# Designing a minibinder against a bacterial Lrp/AsnC family regulator

An exposed β-strand offers backbone hydrogen bonds to a partner, but the partner must also suit the surrounding mix of greasy, polar and charged side chains. That was the problem at this site on a bacterial Lrp/AsnC family transcriptional regulator, where a strand lies beside a helix. Nothing was measured: all structures and effects described here came from computational prediction.

Target sequence: MDDLDVTLIGLFAAEPRIGVLEASRRLGVARGTVQARLDKLVARGVITGWGPDLDPEALGYPVTAFLTLEIRQGSGHDSVAAHLARIAEVLEAFTITGAGDMWCRVVARSNTDLQRVIDLVLGDEGIVRSTTVIALARQVPYRVLPLARA

Starting 93-residue binder: GRRALEAQLLSIDESADGHVIVSVLVKGMTEPVVFAMKRGEISDEMLDNLGDPEFLRMLADRSQRFLDEHPDDRDADELRRGLANLRALAAEQ

The binder's first strand paired with target Ser130, Thr132 and Ile134, while binder residues between Arg39 and Leu47 met the target helix. Each mutant was built on the current lead and compared with it, and its mutations were dropped unless noted.

## L10Y + D44V

This mutant was a far poorer predicted binder than the starting design. Binder Leu10 had paired through its backbone with target Ile134, and binder Asp44 had hydrogen-bonded to target Asn111 and Thr112. Valine cannot make side-chain hydrogen bonds, but no reliable complex emerged to show which mutation was responsible.

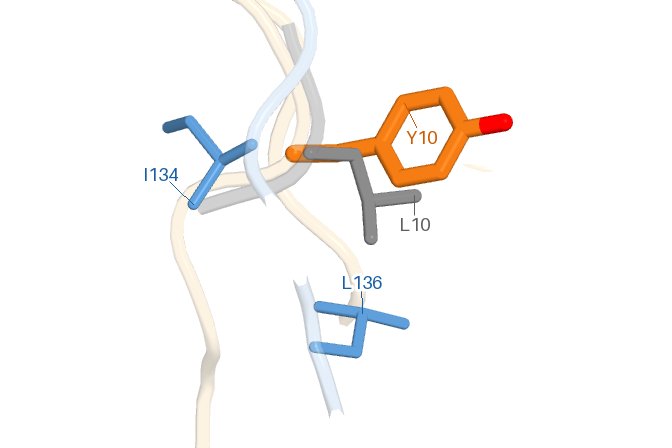
L10Y near target Ile134 and Leu136, with the old side chain gray, the new one orange and target residues blue. Throughout, dashed lines are the polar contacts of just the one model drawn; the text follows the consensus of the predictions, so the two can differ.

## L9G + L10V

Predicted affinity fell sharply, and the binder's placement was uncertain. Binder Leu9 had rested against target Asn111 and Ile134. Glycine removed that side chain and may have loosened the strand, although the neighboring valine could also have contributed.

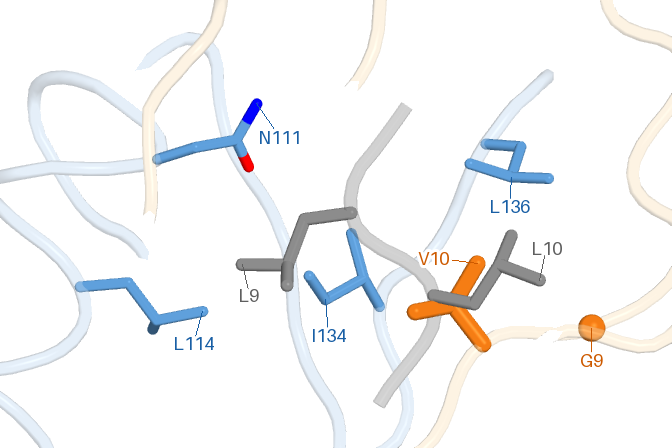
L9G + L10V with target Asn111, Leu114, Ile134 and Leu136.

## L9F + L47F

The pair was predicted to be strongly deleterious. Both binder leucines had contacted target Asn111, so aromatic rings may have crowded that spot. Without a dependable bound model, this remained conjecture.

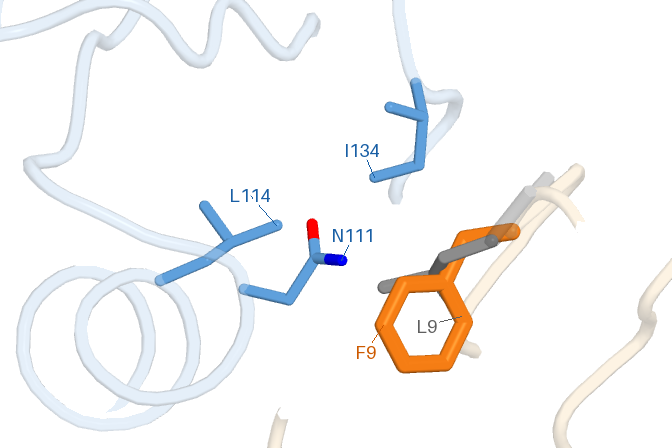
L9F with target Asn111, Leu114 and Ile134.

## D44W

D44W was expected to reduce affinity. The tryptophan lay against target Asn111 and Thr112 but lacked the aspartate's hydrogen bonds, and binder Ser43 lost contact with Thr112. Contacts also shifted along the binder strand. The start of this target helix appeared to prefer a small hydrogen-bond acceptor to bulk.

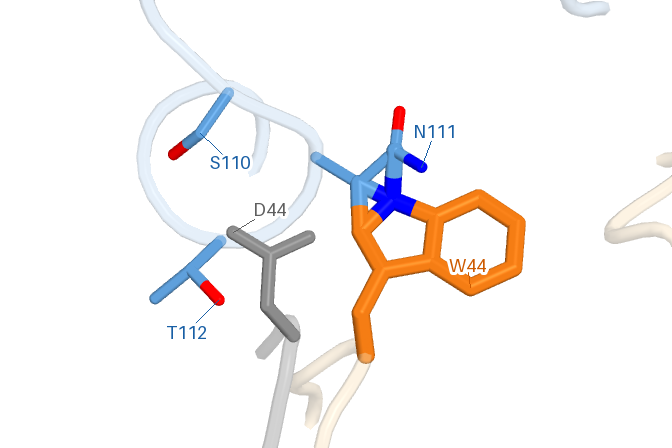
D44W with target Ser110, Asn111 and Thr112.

## S15E

This mutation was predicted to be neutral. Binder Ser15 had made no persistent contact, and the glutamate only grazed target Arg129. Binder Ile42 gained contact with target Gln115, while binder Asp75 lost its salt bridge to Arg129.

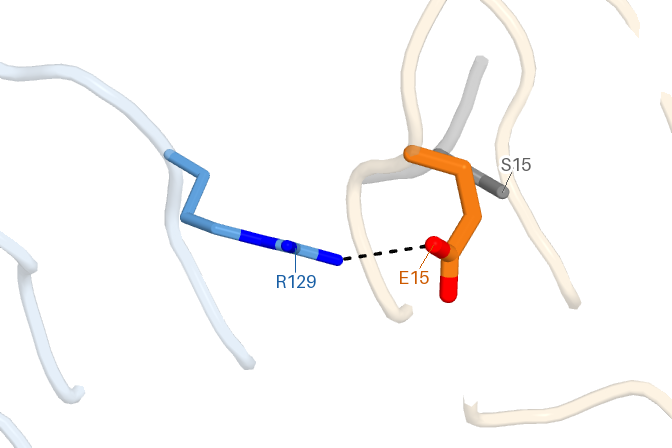
S15E beside target Arg129.

## S43T + R74F

Predicted affinity fell. Binder Arg74 had formed a salt bridge with target Glu70, which phenylalanine could not replace, and the ring merely brushed target Arg129. Binder Thr43 also met target Thr112 less closely than serine had. Either loss could have mattered.

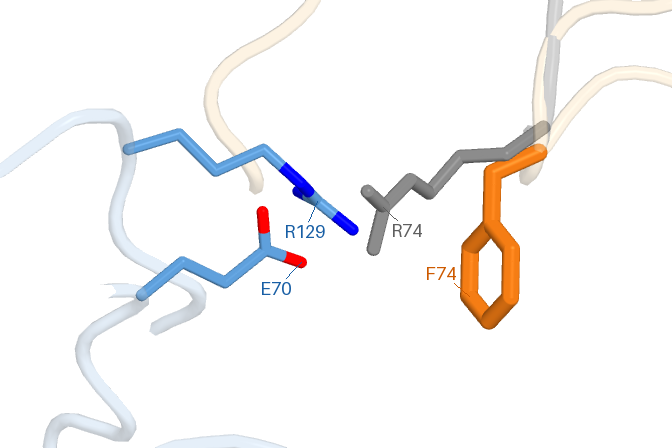
R74F with target Glu70 and Arg129.

## S15E + V20Q

This mutant was a better predicted binder and became the current lead. Binder Glu15 now formed a salt bridge with target Arg129. On the binder's second strand, Gln20 hydrogen-bonded to target Gln115, where valine had made no lasting contact. The backbone of binder Ile42 also bonded to Gln115, although the Arg74 bridge to target Glu70 was lost. Since S15E alone had been neutral, the glutamine probably made the difference, by itself or together with Glu15.

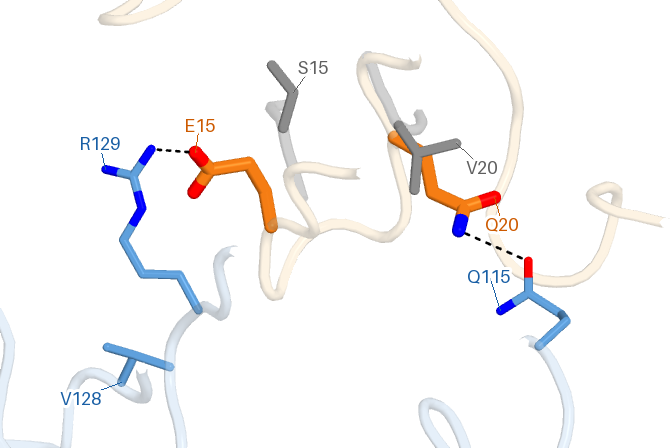
S15E + V20Q with target Gln115, Val128 and Arg129.

## G40Q + R74K

These mutations were expected to reduce affinity greatly. In the current lead, binder Arg74 hydrogen-bonded to target Thr131 and the Ser130 backbone. Lysine lost those bonds but kept a positive charge near target Arg129. Binder Gln40 made only glancing contacts, as glycine had, yet nearby Ile42 lost its backbone bond to target Gln115, suggesting a disturbed loop.

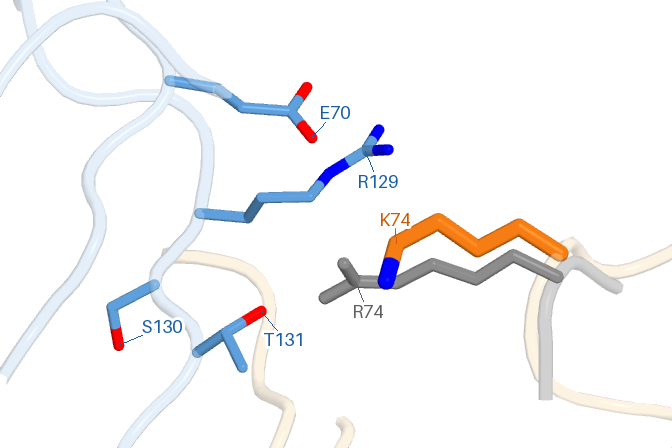
R74K with target Glu70, Arg129, Ser130 and Thr131.

## L9K + Q20D

Predicted affinity dropped steeply, and no trustworthy binding mode was found. Lysine put a charge where binder Leu9 had met hydrophobic target Ile134. Aspartate is shorter than binder Gln20 and may have fallen short of target Gln115.

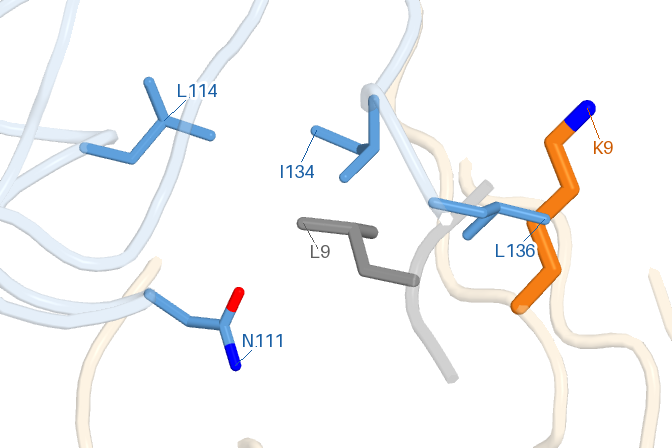
L9K, laid onto the earlier design's pose, with target Asn111, Leu114, Ile134 and Leu136.

## L9M + I42N

The result was a much poorer predicted binder. Binder Met9 preserved the contact with target Ile134, but Asn42 lost the backbone hydrogen bond to target Gln115. Binder Asp44 also lost its bond to target Asn111. The polar replacement may have unsettled this loop, though methionine's share was unknown.

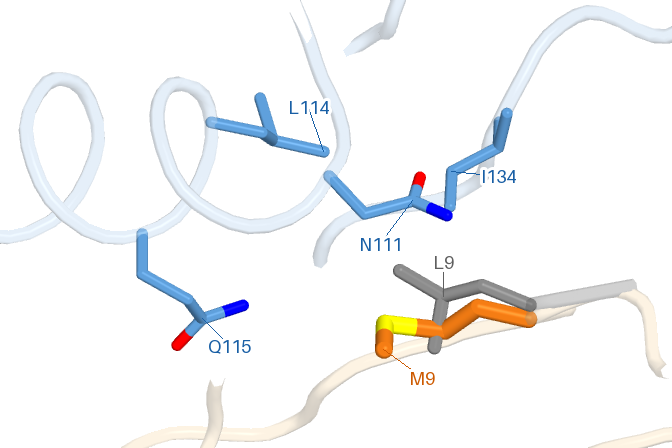
L9M with target Asn111, Leu114, Gln115 and Ile134.

## R39M

Predicted affinity was essentially unchanged. In this lead, binder Arg39 only skimmed target Asp119 and Leu122, and methionine settled against Asp119. The positive charge apparently contributed little in this background.

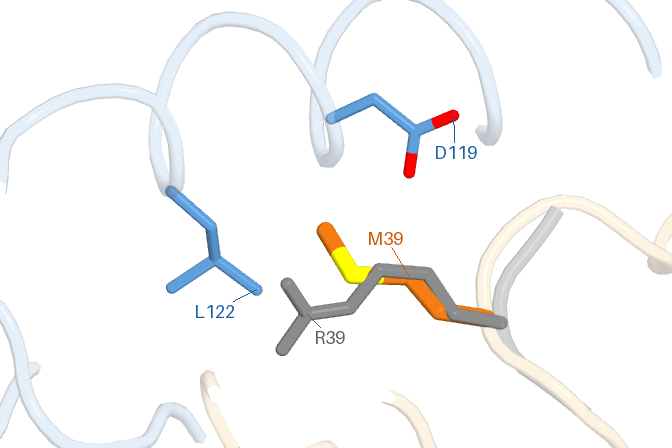
R39M with target Asp119 and Leu122.

## E14Q + I42V

The pair was predicted to be beneficial and was carried forward. Binder Glu14 had held a negative charge near target Asp119. Glutamine removed that repulsion and hydrogen-bonded to both Asp119 and target Gln115, while keeping the strand pairing and the contact with target Leu122. Binder Val42 retained isoleucine's contacts. The chemistry pointed to E14Q, but neither mutation was tested alone.

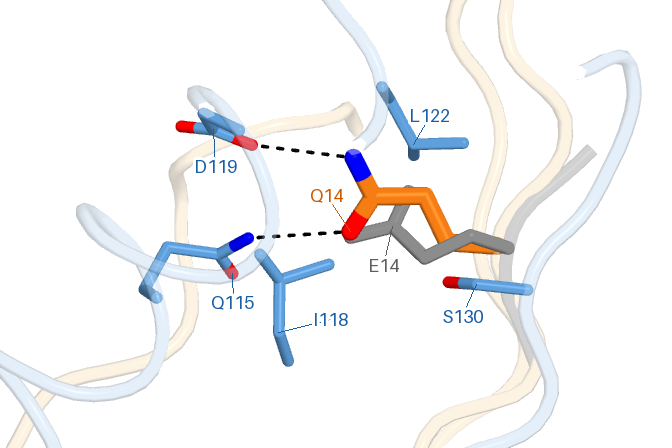
E14Q with target Gln115, Ile118, Asp119, Leu122 and Ser130.

## Q14Y + V42N

A large fall in predicted affinity followed. Binder Tyr14 still touched target Leu122 but lost the hydrogen bonds to target Gln115 and Asp119. Binder Asn42 had no stable target contact, and Asp44 again let go of target Asn111. The similar disruption in both Asn42 mutants suggested that asparagine suited this loop poorly.

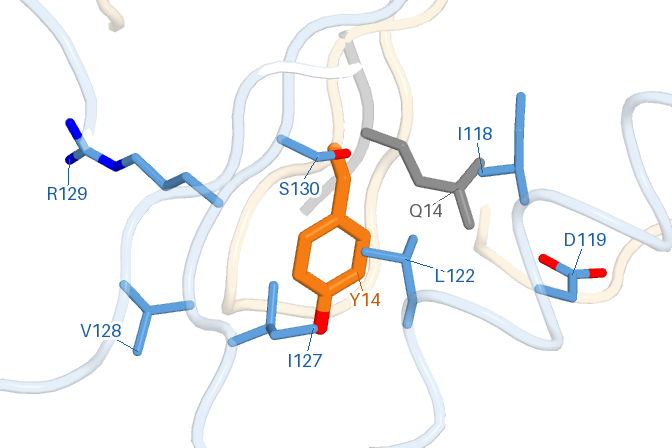
Q14Y with target Ile118, Asp119, Leu122 and Ser130.

## L9E + D44L

This combination was predicted to be severely deleterious. Binder Glu9 lost leucine's contacts with target Asn111 and Ile134. Binder Leu44 touched those residues instead, but gave up the aspartate's hydrogen bonds to target Ser110, Asn111 and Thr112. Binder Leu10 also came unpaired from Ile134, so relocating the hydrophobic side chain did not appear to compensate.

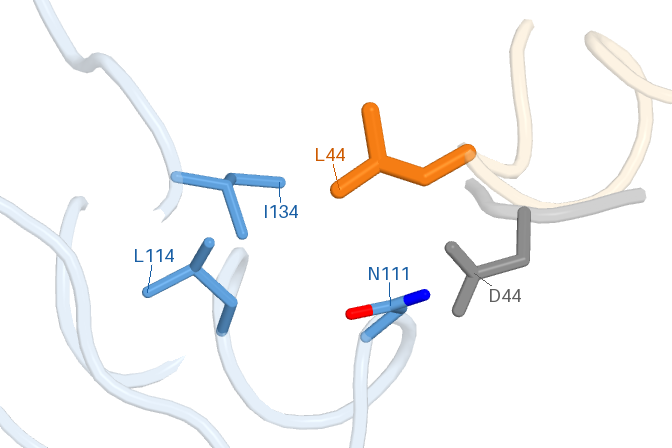
D44L, with the old binder laid onto the new pose, near target Asn111, Leu114 and Ile134.

## D13V

Predicted affinity rose, and this mutant became the current lead. Binder Asp13 had formed a salt bridge with target Arg129 and a hydrogen bond with target Thr131, whereas valine simply nestled against Thr131. The contacts alone did not explain the gain. Valine's β-branched side chain favors strands far more than aspartate does and may have steadied the pairing.

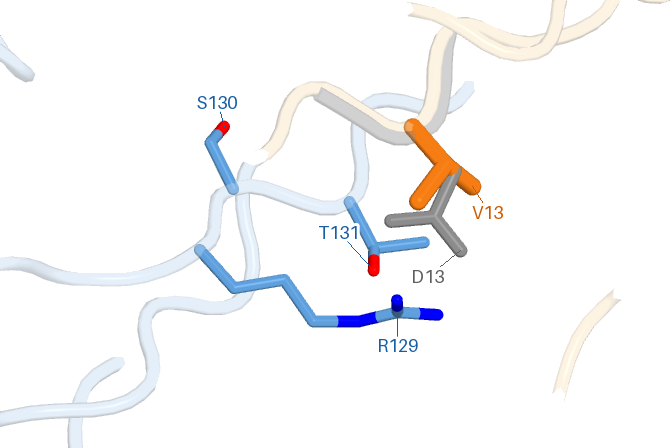
D13V with target Arg129, Ser130 and Thr131.

## D48E

D48E was expected to leave affinity about the same. Neither acid at this binder helix position made sustained contact with the target, consistent with the extra methylene having little effect.

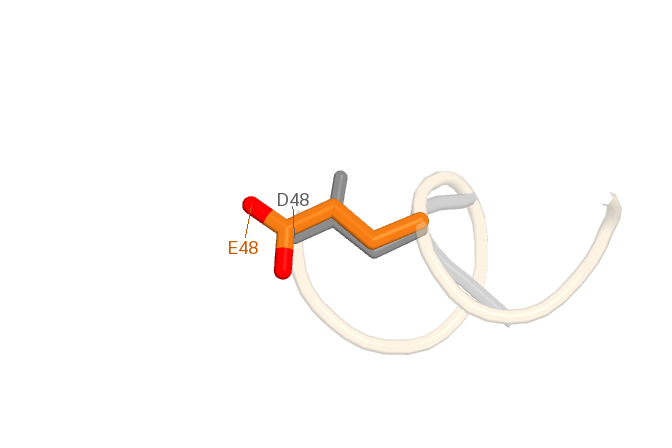
D48E, with no target residue close enough to be drawn.

## Q14R + A16N

This mutant was a poorer predicted binder. Binder Arg14 gained a salt bridge with target Asp119 but lost the hydrogen bond to target Gln115. Binder Asn16 kept alanine's pairing with target Val128 and added bonds to the backbones of target Leu122 and Ile127. Meanwhile, binder Val42 lost its backbone bond to Gln115, and Asp44 lost bonds to target Ser110 and the Asn111 backbone. The larger residues may have shifted the binder along the helix.

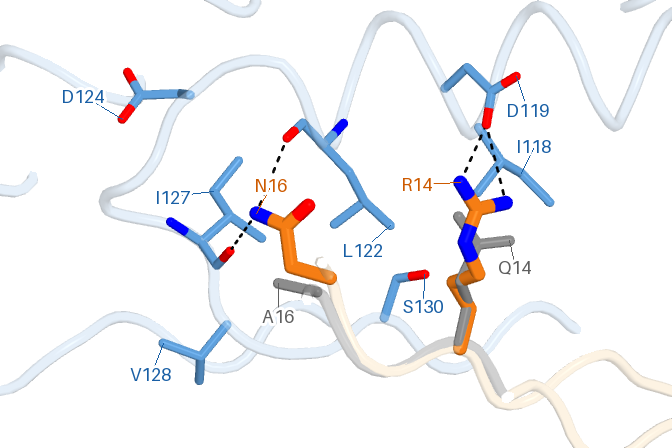
Q14R + A16N with target Ile118, Asp119, Leu122, Ile127 and Val128.

## What the target wants from a binder

The best design carried D13V + E14Q + S15E + V20Q + I42V. It was a far better predicted binder than the start, with a confidently modelled interface.

Final sequence: GRRALEAQLLSIVQEADGHQIVSVLVKGMTEPVVFAMKRGEVSDEMLDNLGDPEFLRMLADRSQRFLDEHPDDRDADELRRGLANLRALAAEQ

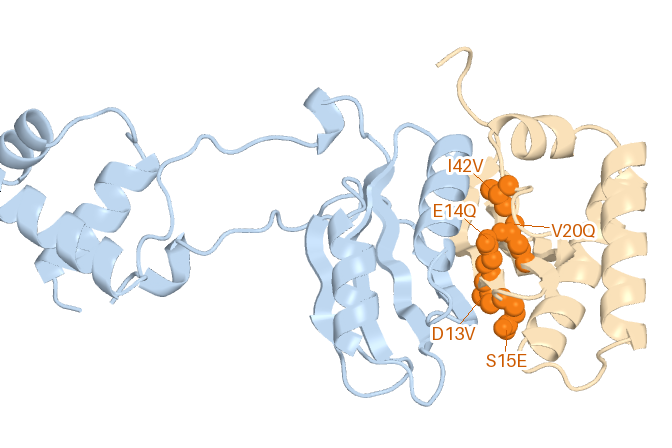
The final complex, with the target pale blue, the binder pale orange and side chains that differ from the start as orange spheres.

The predictions favored a binder strand whose residues 10, 12, 14 and 16 paired with target Ile134, Thr132, Ser130 and Val128. Along it, they favored valine at 13 against target Thr131 and a neutral amide at 14 between target Gln115 and Asp119, with Glu15 placed to meet target Arg129. Every mutant replacing binder Leu9 fared much worse, although each carried a second mutation.

At the target helix, the preferred binder offered Gln20 and the backbone of a branched hydrophobic residue at 42 to Gln115, and Asp44 to Ser110, Asn111 and Thr112. Binder Arg74, near target Glu70, also seemed worth keeping, while positions 39 and 48 tolerated the substitutions tried.

The predictions argued against hydrophobic residues at binder position 44 and, less directly, against asparagine at 42 and charge or bulk at 14. An added salt bridge did not by itself make a better predicted binder, and the favored designs kept both the strand pairing and the hydrogen bonds to the helix intact.